# Substitutions in a minibinder against a HIT family protein

The target is a HIT family protein from a Chloroflexota bacterium.

Target sequence: MRSSSNHLSNFSHSPATYKCPFCSLFESIHNDQPHNLYPDIVFHNNVVAAVISAHQYSNNLGNTLVIPITHIENIYTLPLELATDIVKLTKAVVLSIKQIWDCDGISIRQNNESAGGQDVWHYHVHVTPRYENDDFLSSNRELVSEQQRAEMAYELRFTLEEIWRNT

Starting minibinder: MSEKRKTLILRLLIRGFIRAQEETGLSIPEQVGSDEIVAALRERFAREIKEEHGIPEEDVREGFDKLVAFLRREAEAARQ

Modelled complex:
């Protein structure tokens, strides 16, 4: 028997005092704070960002997140106009990844709620380079160094600019 | 030069700049803001990448010049 009241709040998993790591990152970029010396940012505007994931799969290095700047927890409340910007940036990231890392394929994943695998309560799309026989579904993510993330970010930023300079 | 060679050169050069940052304490924007440092790294990376990967120095220099132009544009935009 379904409850008839407050349906949208039932889809929220974020605690009342949640400190969103993505919002904190975006505030740091605006404030130009020194702890951003090893930038993870591949692309940023007022609407969306592409960021190298802090955790990477060892066989699938380059997992990149596409994230709306505005804090929206999951797909259930995502405004349609933001979805358009997210898809556009996702496509640009996919093309850049294919060019720089020459992967065999791409997985795009967006998780909602705990059971769906969501672990940060801010909507984000994973773009993951894939390779034949990479065992992706059984692999674990590992924290990677700021240096490794900066390397990937520089590679993707250069590649993205090369792609769009010619359009 | 093939797209695969261009991509490998790019990745090796970025790795080189990050290593130079560790060695000198100079950020990548600071490195590319100095013609003197850029000239030195250009020849160093061309030599090192040829020795390690067999890539002709002229191909490495071509990739280096394109990468530096990009890094300078990025650094200029960040100052605004």
């Amino acid at each position: 028997m379904r409850s008839s009241s407050n349906h949208l709040s039932n889809f929220s998993h974020s605690p009342a005092t949640y400190k969103c790591p993505f919002c904190s990152l975006f505030e740091s970029i605006h404030n130009d704070q020194p702890h951003n010396l090893y930038p993870d940012i591949v692309f940023h505007n007022n609407v969306v960002a592409a960021v190298i994931s802090a955790h990477q799969y060892s066989n699938n290095l380059g997992n990149t997140l596409v994230i709306p700047i505005t804090h929206i927890e999951n797909i259930y409340t995502l405004p349609l106009e933001l979805a358009t910007d997210i898809v556009k940036l996702t496509k640009a990231v996919v093309l850049s990844i294919k060019q720089i890392w020459d992967c065999d394929g791409i997985s795009i994943r967006q998780n909602n709620e705990s059971a769906g695998g969501q672990d940060v309560w801010h909507y984000h799309v994973h773009v993951t380079p894939r390779y034949e026989n990479d065992d992706f579904l059984s692999s674990n993510r590992e924290l990677v160094s700021e240096q490794q993330r900066a390397e990937m970010a520089y590679e993707l930023r250069f590649t993205l600019e090369e792609i769009w300079r010619n359009t | 030069m093939s797209e695969k060679r261009k991509t490998l050169i790019l990745r090796l050069l970025i790795r080189g700049f990050i290593r130079a940052q560790e060695e000198t304490g100079l950020s990548i924007p600071e490195q590319v803001g100095s013609d003197e440092i850029v000239a030195a790294l250009r020849e160093r990376f061309a030599r090192e990448i040829k020795e390690e990967h067999g890539i002709p120095e002229e191909d490495v220099r071509e990739g280096f010049d394109k990468l530096v132009a990009f890094l300078r544009r990025e650094a200029e935009a960040a100052r605004q």

All structures and outcomes here are computational, predicted by a model rather than measured in an experiment.

## Candidate 1: R15->M

In the binder's first helix, R15 lies against target E151 and forms a salt bridge with it. The methionine candidate scores far below the parent sequence and is discarded. It has no reliable modelled placement, so the cause is uncertain, though losing a positive charge beside an acidic surface is plausible.

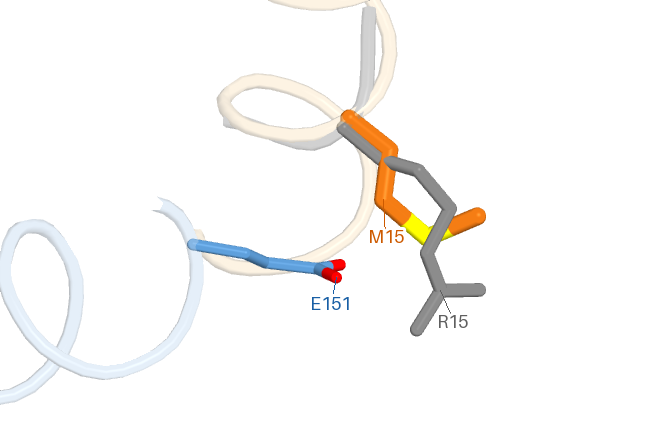
R15->M laid onto the parent's pose near target E151, with the old side chain gray, the new one orange and the target's residues blue. Only one of the repeated predictions is pictured each time, with dashes for its possible hydrogen bonds; the text goes by what most predictions agree on, which may be fewer bonds.

## Candidate 2: I18->F/A78->R

Binder I18 touches target Q147 and E151, while A78, in the fourth helix, has no stable partner. Predicted binding is improved, and this becomes the parent sequence.

F18 additionally reaches target A150 and Y154, and R78 meets target Y38, although near the like-charged R157. Broader aromatic packing may explain the gain, but the pair does not isolate it. The bridge from binder R15 to target E151 is among the contacts lost, so that bridge itself seems dispensable.

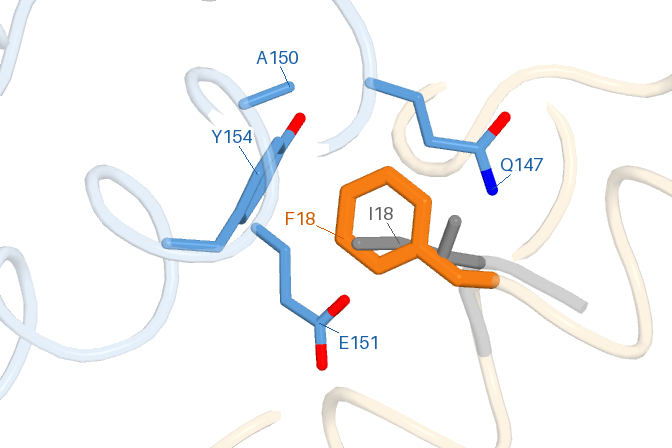
I18->F with target Q147, A150, E151 and Y154.

## Candidate 3: T7->N/R78->A

Binder T7, in the first helix, rests on target I100, and R78 on target Y38. The calculation disfavors the pair, and the parent stays. N7 hydrogen-bonds to the backbone of target Q99, while A78 loses contact. The new bond may not repay the loss of arginine's reach.

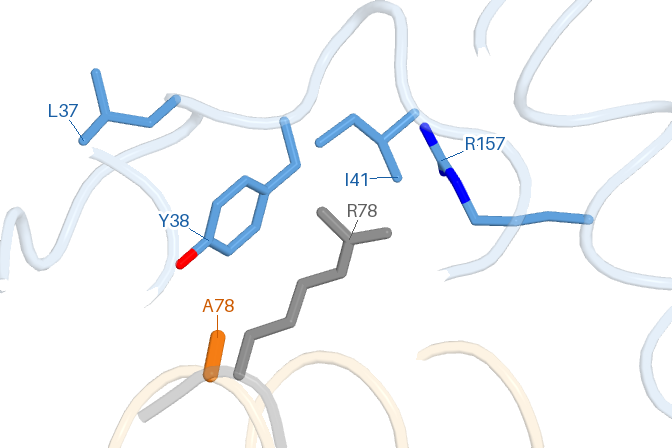
R78->A with target L37, Y38, I41 and R157.

## Candidate 4: E22->F/L71->D

Binder E22 only grazes target Q147, whereas L71 packs against target Y154. The modelled interface deteriorates sharply, and neither substitution is kept.

F22 finds no lasting partner. D71 hydrogen-bonds to Y154, but binder E74 loses its salt bridge to target R157. Placing a charge in a hydrophobic contact is probably costly, although F22 may contribute.

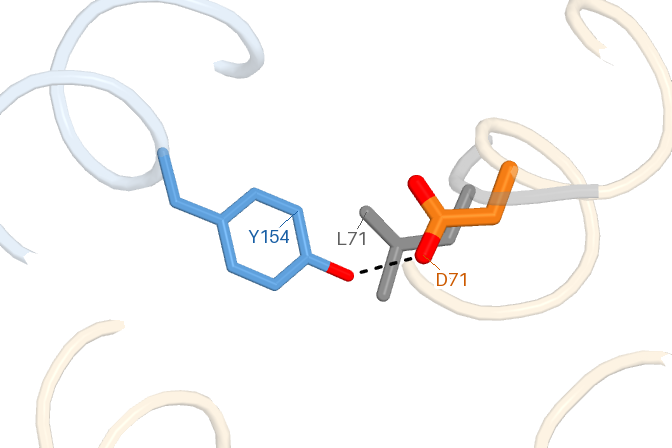
L71->D beside target Y154.

## Candidate 5: P29->E

P29, in the binder's second helix, brushes target Y154. Glutamate reduces predicted binding and is dropped. It makes only marginal contact with target H35, and the contacts offer no clear explanation.

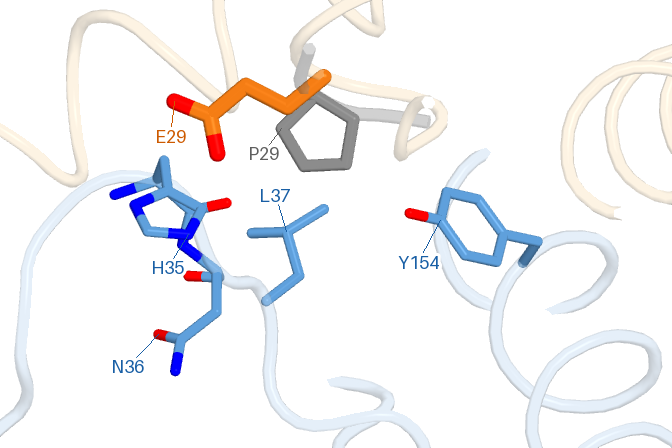
P29->E with target H35, N36, L37 and Y154.

## Candidate 6: R11->E/R78->K

Binder R11 touches target I100 and pairs with E155, while R78 leans on target Y38. This candidate is strongly disfavored by the calculation and set aside. No dependable pose emerges. Since K78 preserves its charge, repulsion between binder E11 and target E155 is the likelier cause.

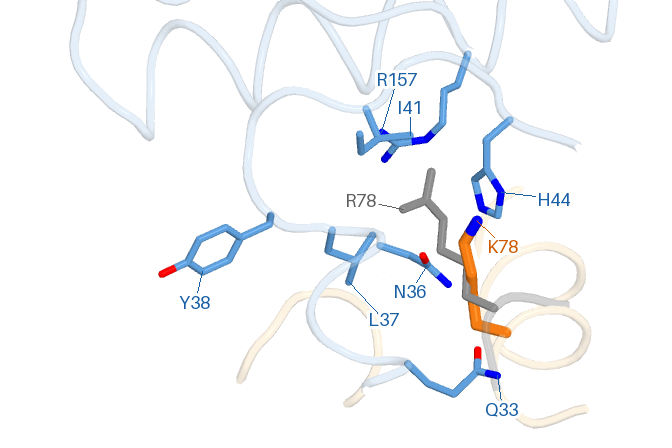
R78->K with target residues including L37, Y38 and R157.

## Candidate 7: T7->R

The binder's short T7 contacts only target I100. Arginine is predicted to strengthen binding and joins the parent sequence.

R7 retains that contact, hydrogen-bonds to the backbone of target Q99 and forms a salt bridge with target D102. Its long stem and charged tip appear to suit a hydrophobic spot with an acid just beyond it. Elsewhere, binder R73 gains a bridge to target E161.

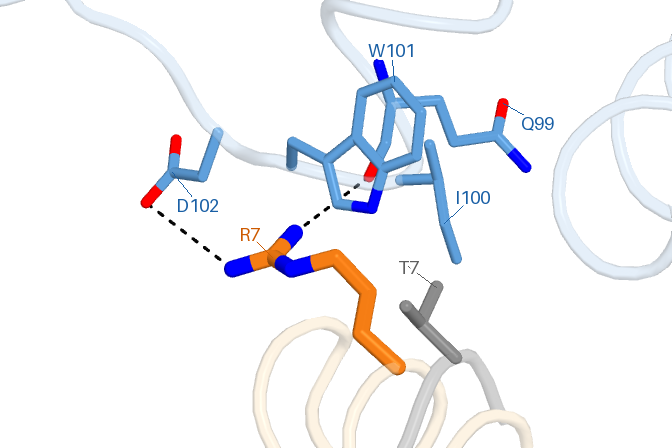
T7->R with target Q99, I100, W101 and D102.

## Candidate 8: R11->K

In the current parent, binder R11 forms a salt bridge with target E155 but no longer rests on I100. Lysine scores above it and is carried forward. K11 makes the same bridge, so the contacts do not explain the gain. Perhaps the smaller charged group fits more easily beside binder R7.

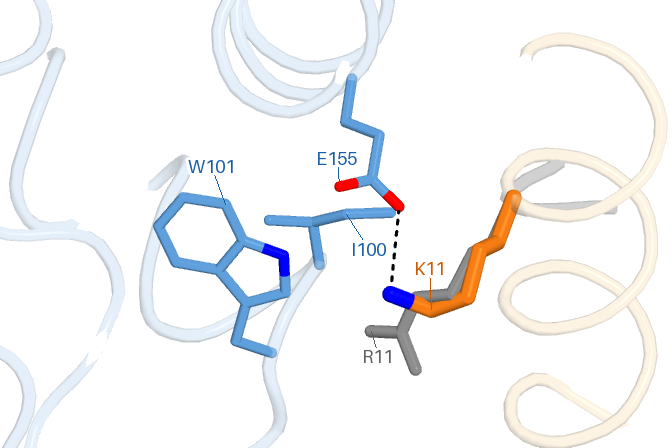
R11->K with target I100, W101 and E155.

## Candidate 9: L67->F

L67, in the binder's fourth helix, sits against target F158. With phenylalanine the modelled interface improves, giving a new parent sequence. F67 keeps the same partner, while binder K66 draws back from it. A broader aromatic surface may match the target's ring better.

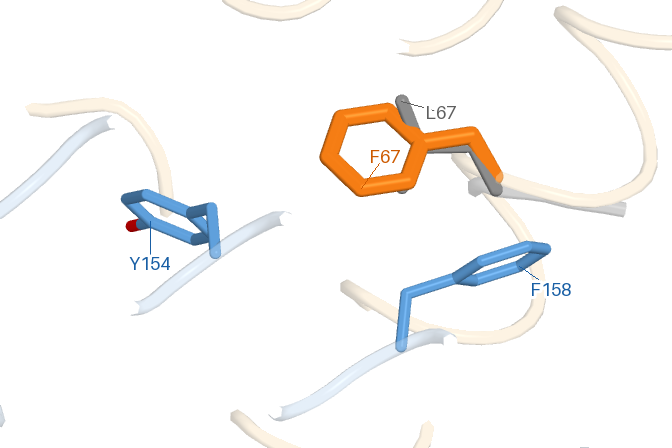
L67->F with target Y154 and F158.

## Candidate 10: L71->F

One helical turn along, binder L71 contacts target Y154. Predicted binding is greatly reduced by phenylalanine, so leucine stays.

F71 spreads across target Y154, R157 and F158, but binder R73 and E74 lose their bridges to target E161 and R157. The ring probably crowds this region, gaining contact at the expense of neighboring charge pairs.

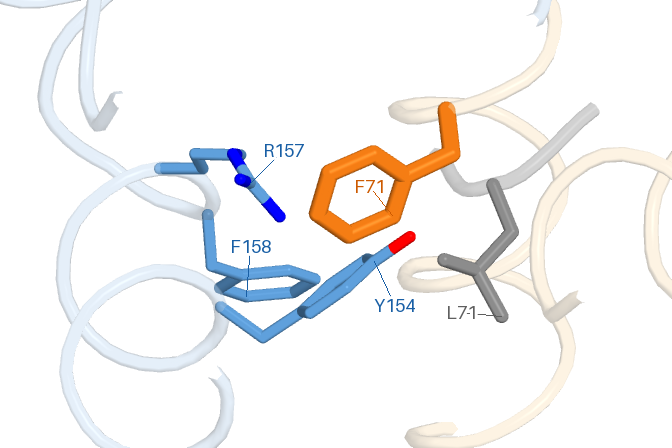
L71->F with target Y154, R157 and F158.

## Candidate 11: L10->M

Binder L10 nestles against target E155 and F158. Methionine scores below the parent and is not adopted. M10 touches the same residues, while binder R7 loses packing against target D102. Leucine's branched, less flexible shape may fit better, though the contacts say little.

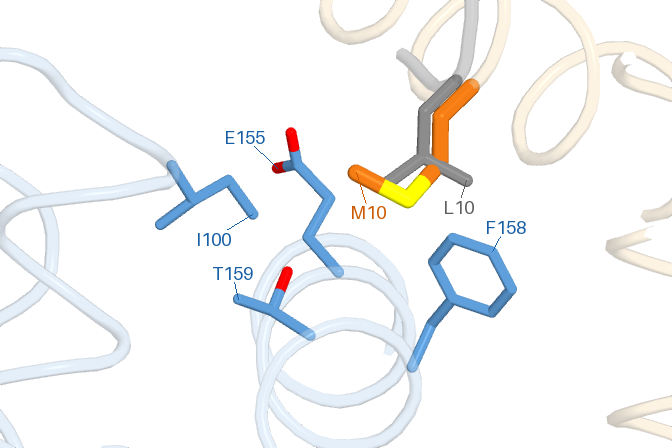
L10->M with target I100, E155, F158 and T159.

## Candidate 12: K11->Y

Binder K11 pairs with target E155. Tyrosine is predicted to weaken binding markedly, and lysine is retained. Y11 hardly reaches E155, and the bridge from binder R7 to target D102 also disappears. A bulky neutral ring is apparently a poor replacement for a positive charge here.

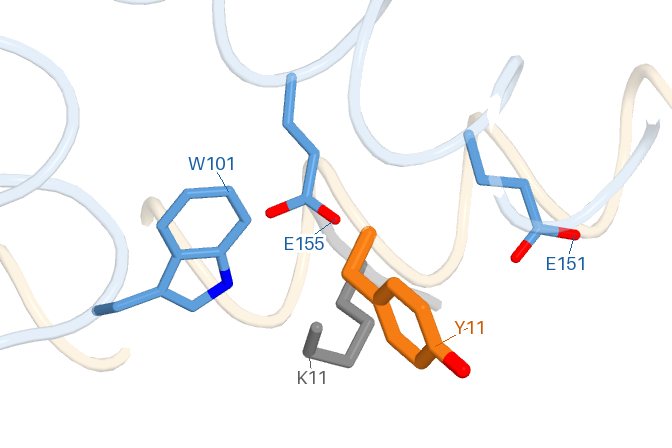
K11->Y with target W101, E151 and E155.

## Candidate 13: R7->Y/R78->F

Binder R7 engages target Q99, I100 and D102, while R78 now only skims target L37 and Y38. The modelled interface deteriorates, and both arginines remain.

Y7 hydrogen-bonds to target Q99 and E162, and F78 settles onto target L37 and Y38. These additions may fail to offset the lost D102 salt bridge, although either substitution could be responsible.

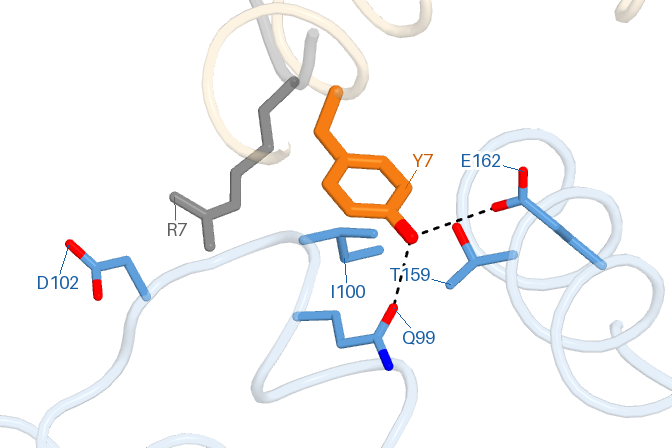
R7->Y with target Q99, I100, D102, T159 and E162.

## Candidate 14: L10->R/R78->Q

Binder L10 lies on target E155 and F158, and R78 at the edge of target L37 and Y38. The pair scores far below the parent and is rejected.

R10 bridges to E155 while binder K11 loses that bridge, and Q78 touches target P34. Arginine at position 10 may compete with its neighbor while bringing charge to a site better suited to leucine.

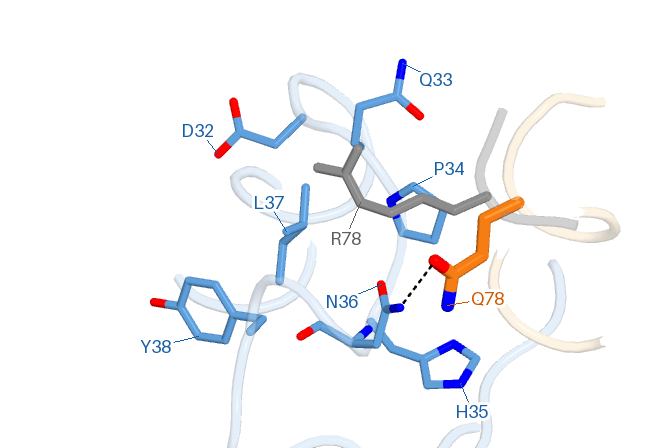
R78->Q with target residues including P34, L37 and Y38.

## Candidate 15: L10->F

Here binder L10, the partner of target E155 and F158, changes alone. The calculation strongly disfavors phenylalanine, leaving the parent as it is. F10 keeps contact with F158 but not E155. Together with the methionine result, this suggests that shape matters here as well as hydrophobicity.

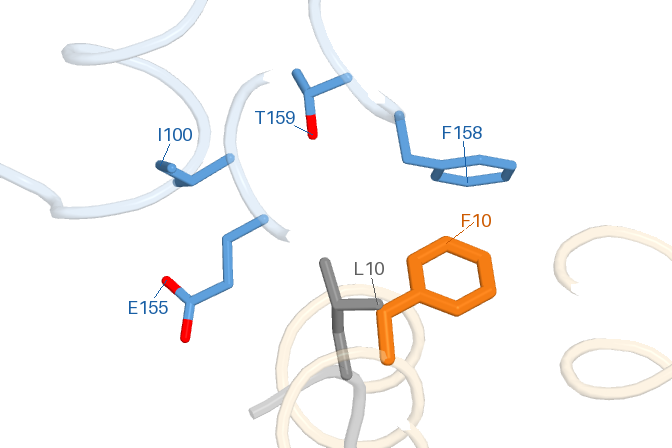
L10->F with target I100, E155, F158 and T159.

## Candidate 16: I14->S

Binder I14 fits among target E151, Y154 and E155. With serine, predicted binding falls steeply, and the substitution is dropped. The binder cannot be placed with confidence. A small polar side chain presumably leaves a gap in the middle of the interface.

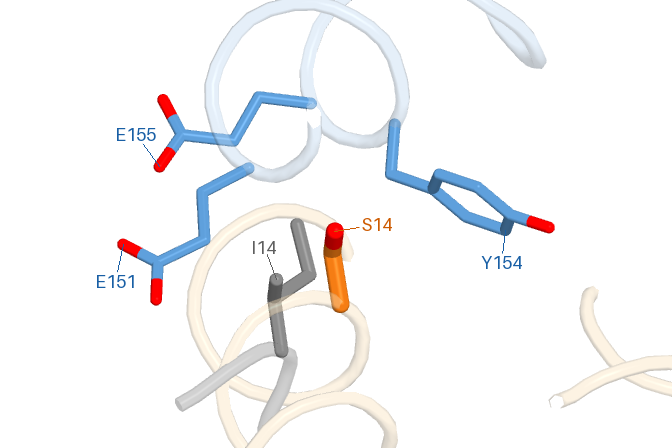
I14->S with target E151, Y154 and E155.

## Candidate 17: K66->F/R78->H

Binder K66 lightly touches target F158, as R78 does target L37 and Y38. The modelled interface deteriorates severely, so the parent stands.

F66 packs against F158, and H78 just reaches target H35. Meanwhile binder R7 loses target D102, and binder L10 loses target E155. The new ring may shift the first helix, but its effect cannot be separated from that of H78.

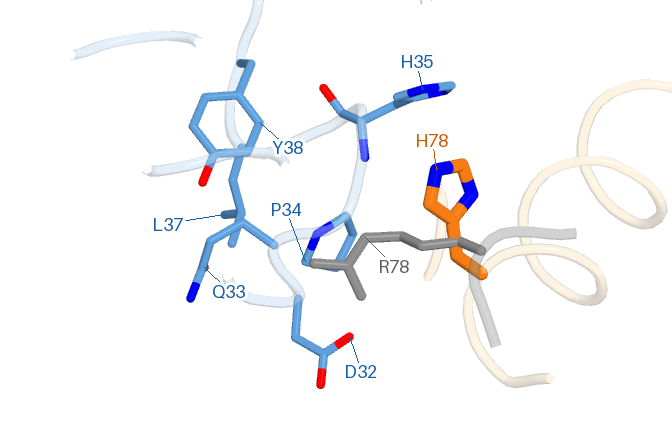
R78->H with target residues including H35, L37 and Y38.

## Candidate 18: E74->K

Binder E74 lies along target R157 and forms a salt bridge with it. Reversing the charge is predicted to weaken binding greatly, and glutamate is kept. K74 pairs with target E161 instead, and binder R73 loses that partner. The reversal seems to disrupt both of the original pairings.

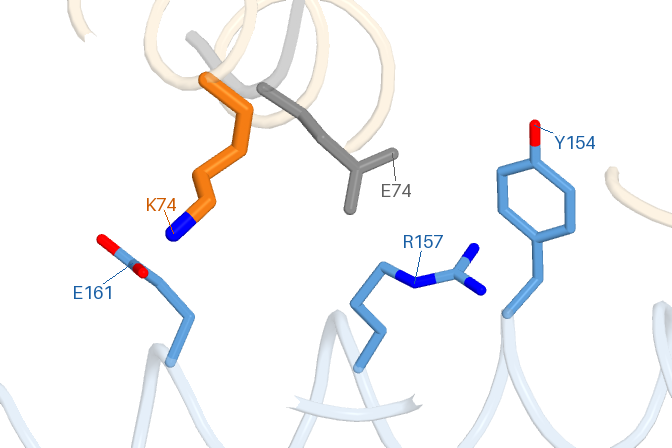
E74->K with target Y154, R157 and E161.

## The resulting design

Candidate 9 is the overall best. It carries T7->R/R11->K/I18->F/L67->F/A78->R, scores far above the starting design and has a confidently predicted interface.

Final sequence: MSEKRKRLILKLLIRGFFRAQEETGLSIPEQVGSDEIVAALRERFAREIKEEHGIPEEDVREGFDKFVAFLRREAEARRQ

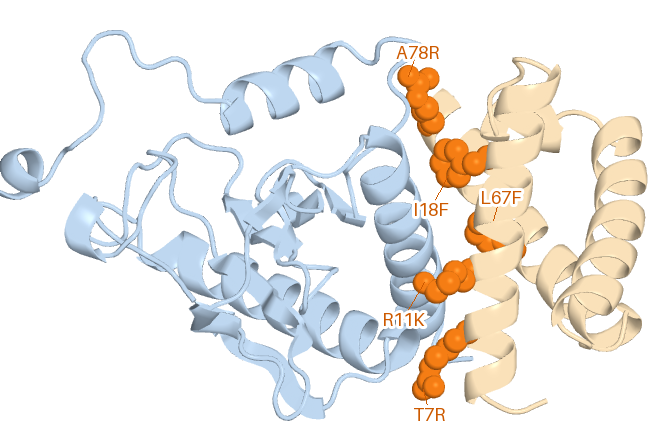
The final complex, with the target pale blue, the binder pale orange and side chains that differ from the start as orange spheres.

## What this target wants from a binder

The predictions favor a closely fitted hydrophobic face over target Y154 and F158, built from binder L10, I14, F18, I28, F67, F70 and L71. Phenylalanine is favored at 67 and, alongside A78->R, at 18. Positions 10 and 71 prefer leucine to everything tried, and 14 appears to need nonpolar bulk.

Around this face, the calculation favors complementary charges: binder R7 with target D102, K11 with E155, R73 with E161, and E74 with R157. Binder R15 is also worth keeping, despite its lack of a lasting salt bridge.

The predictions argue against removing or reversing these charges, putting polar residues in the hydrophobic face, and adding contacts that displace these four salt bridges.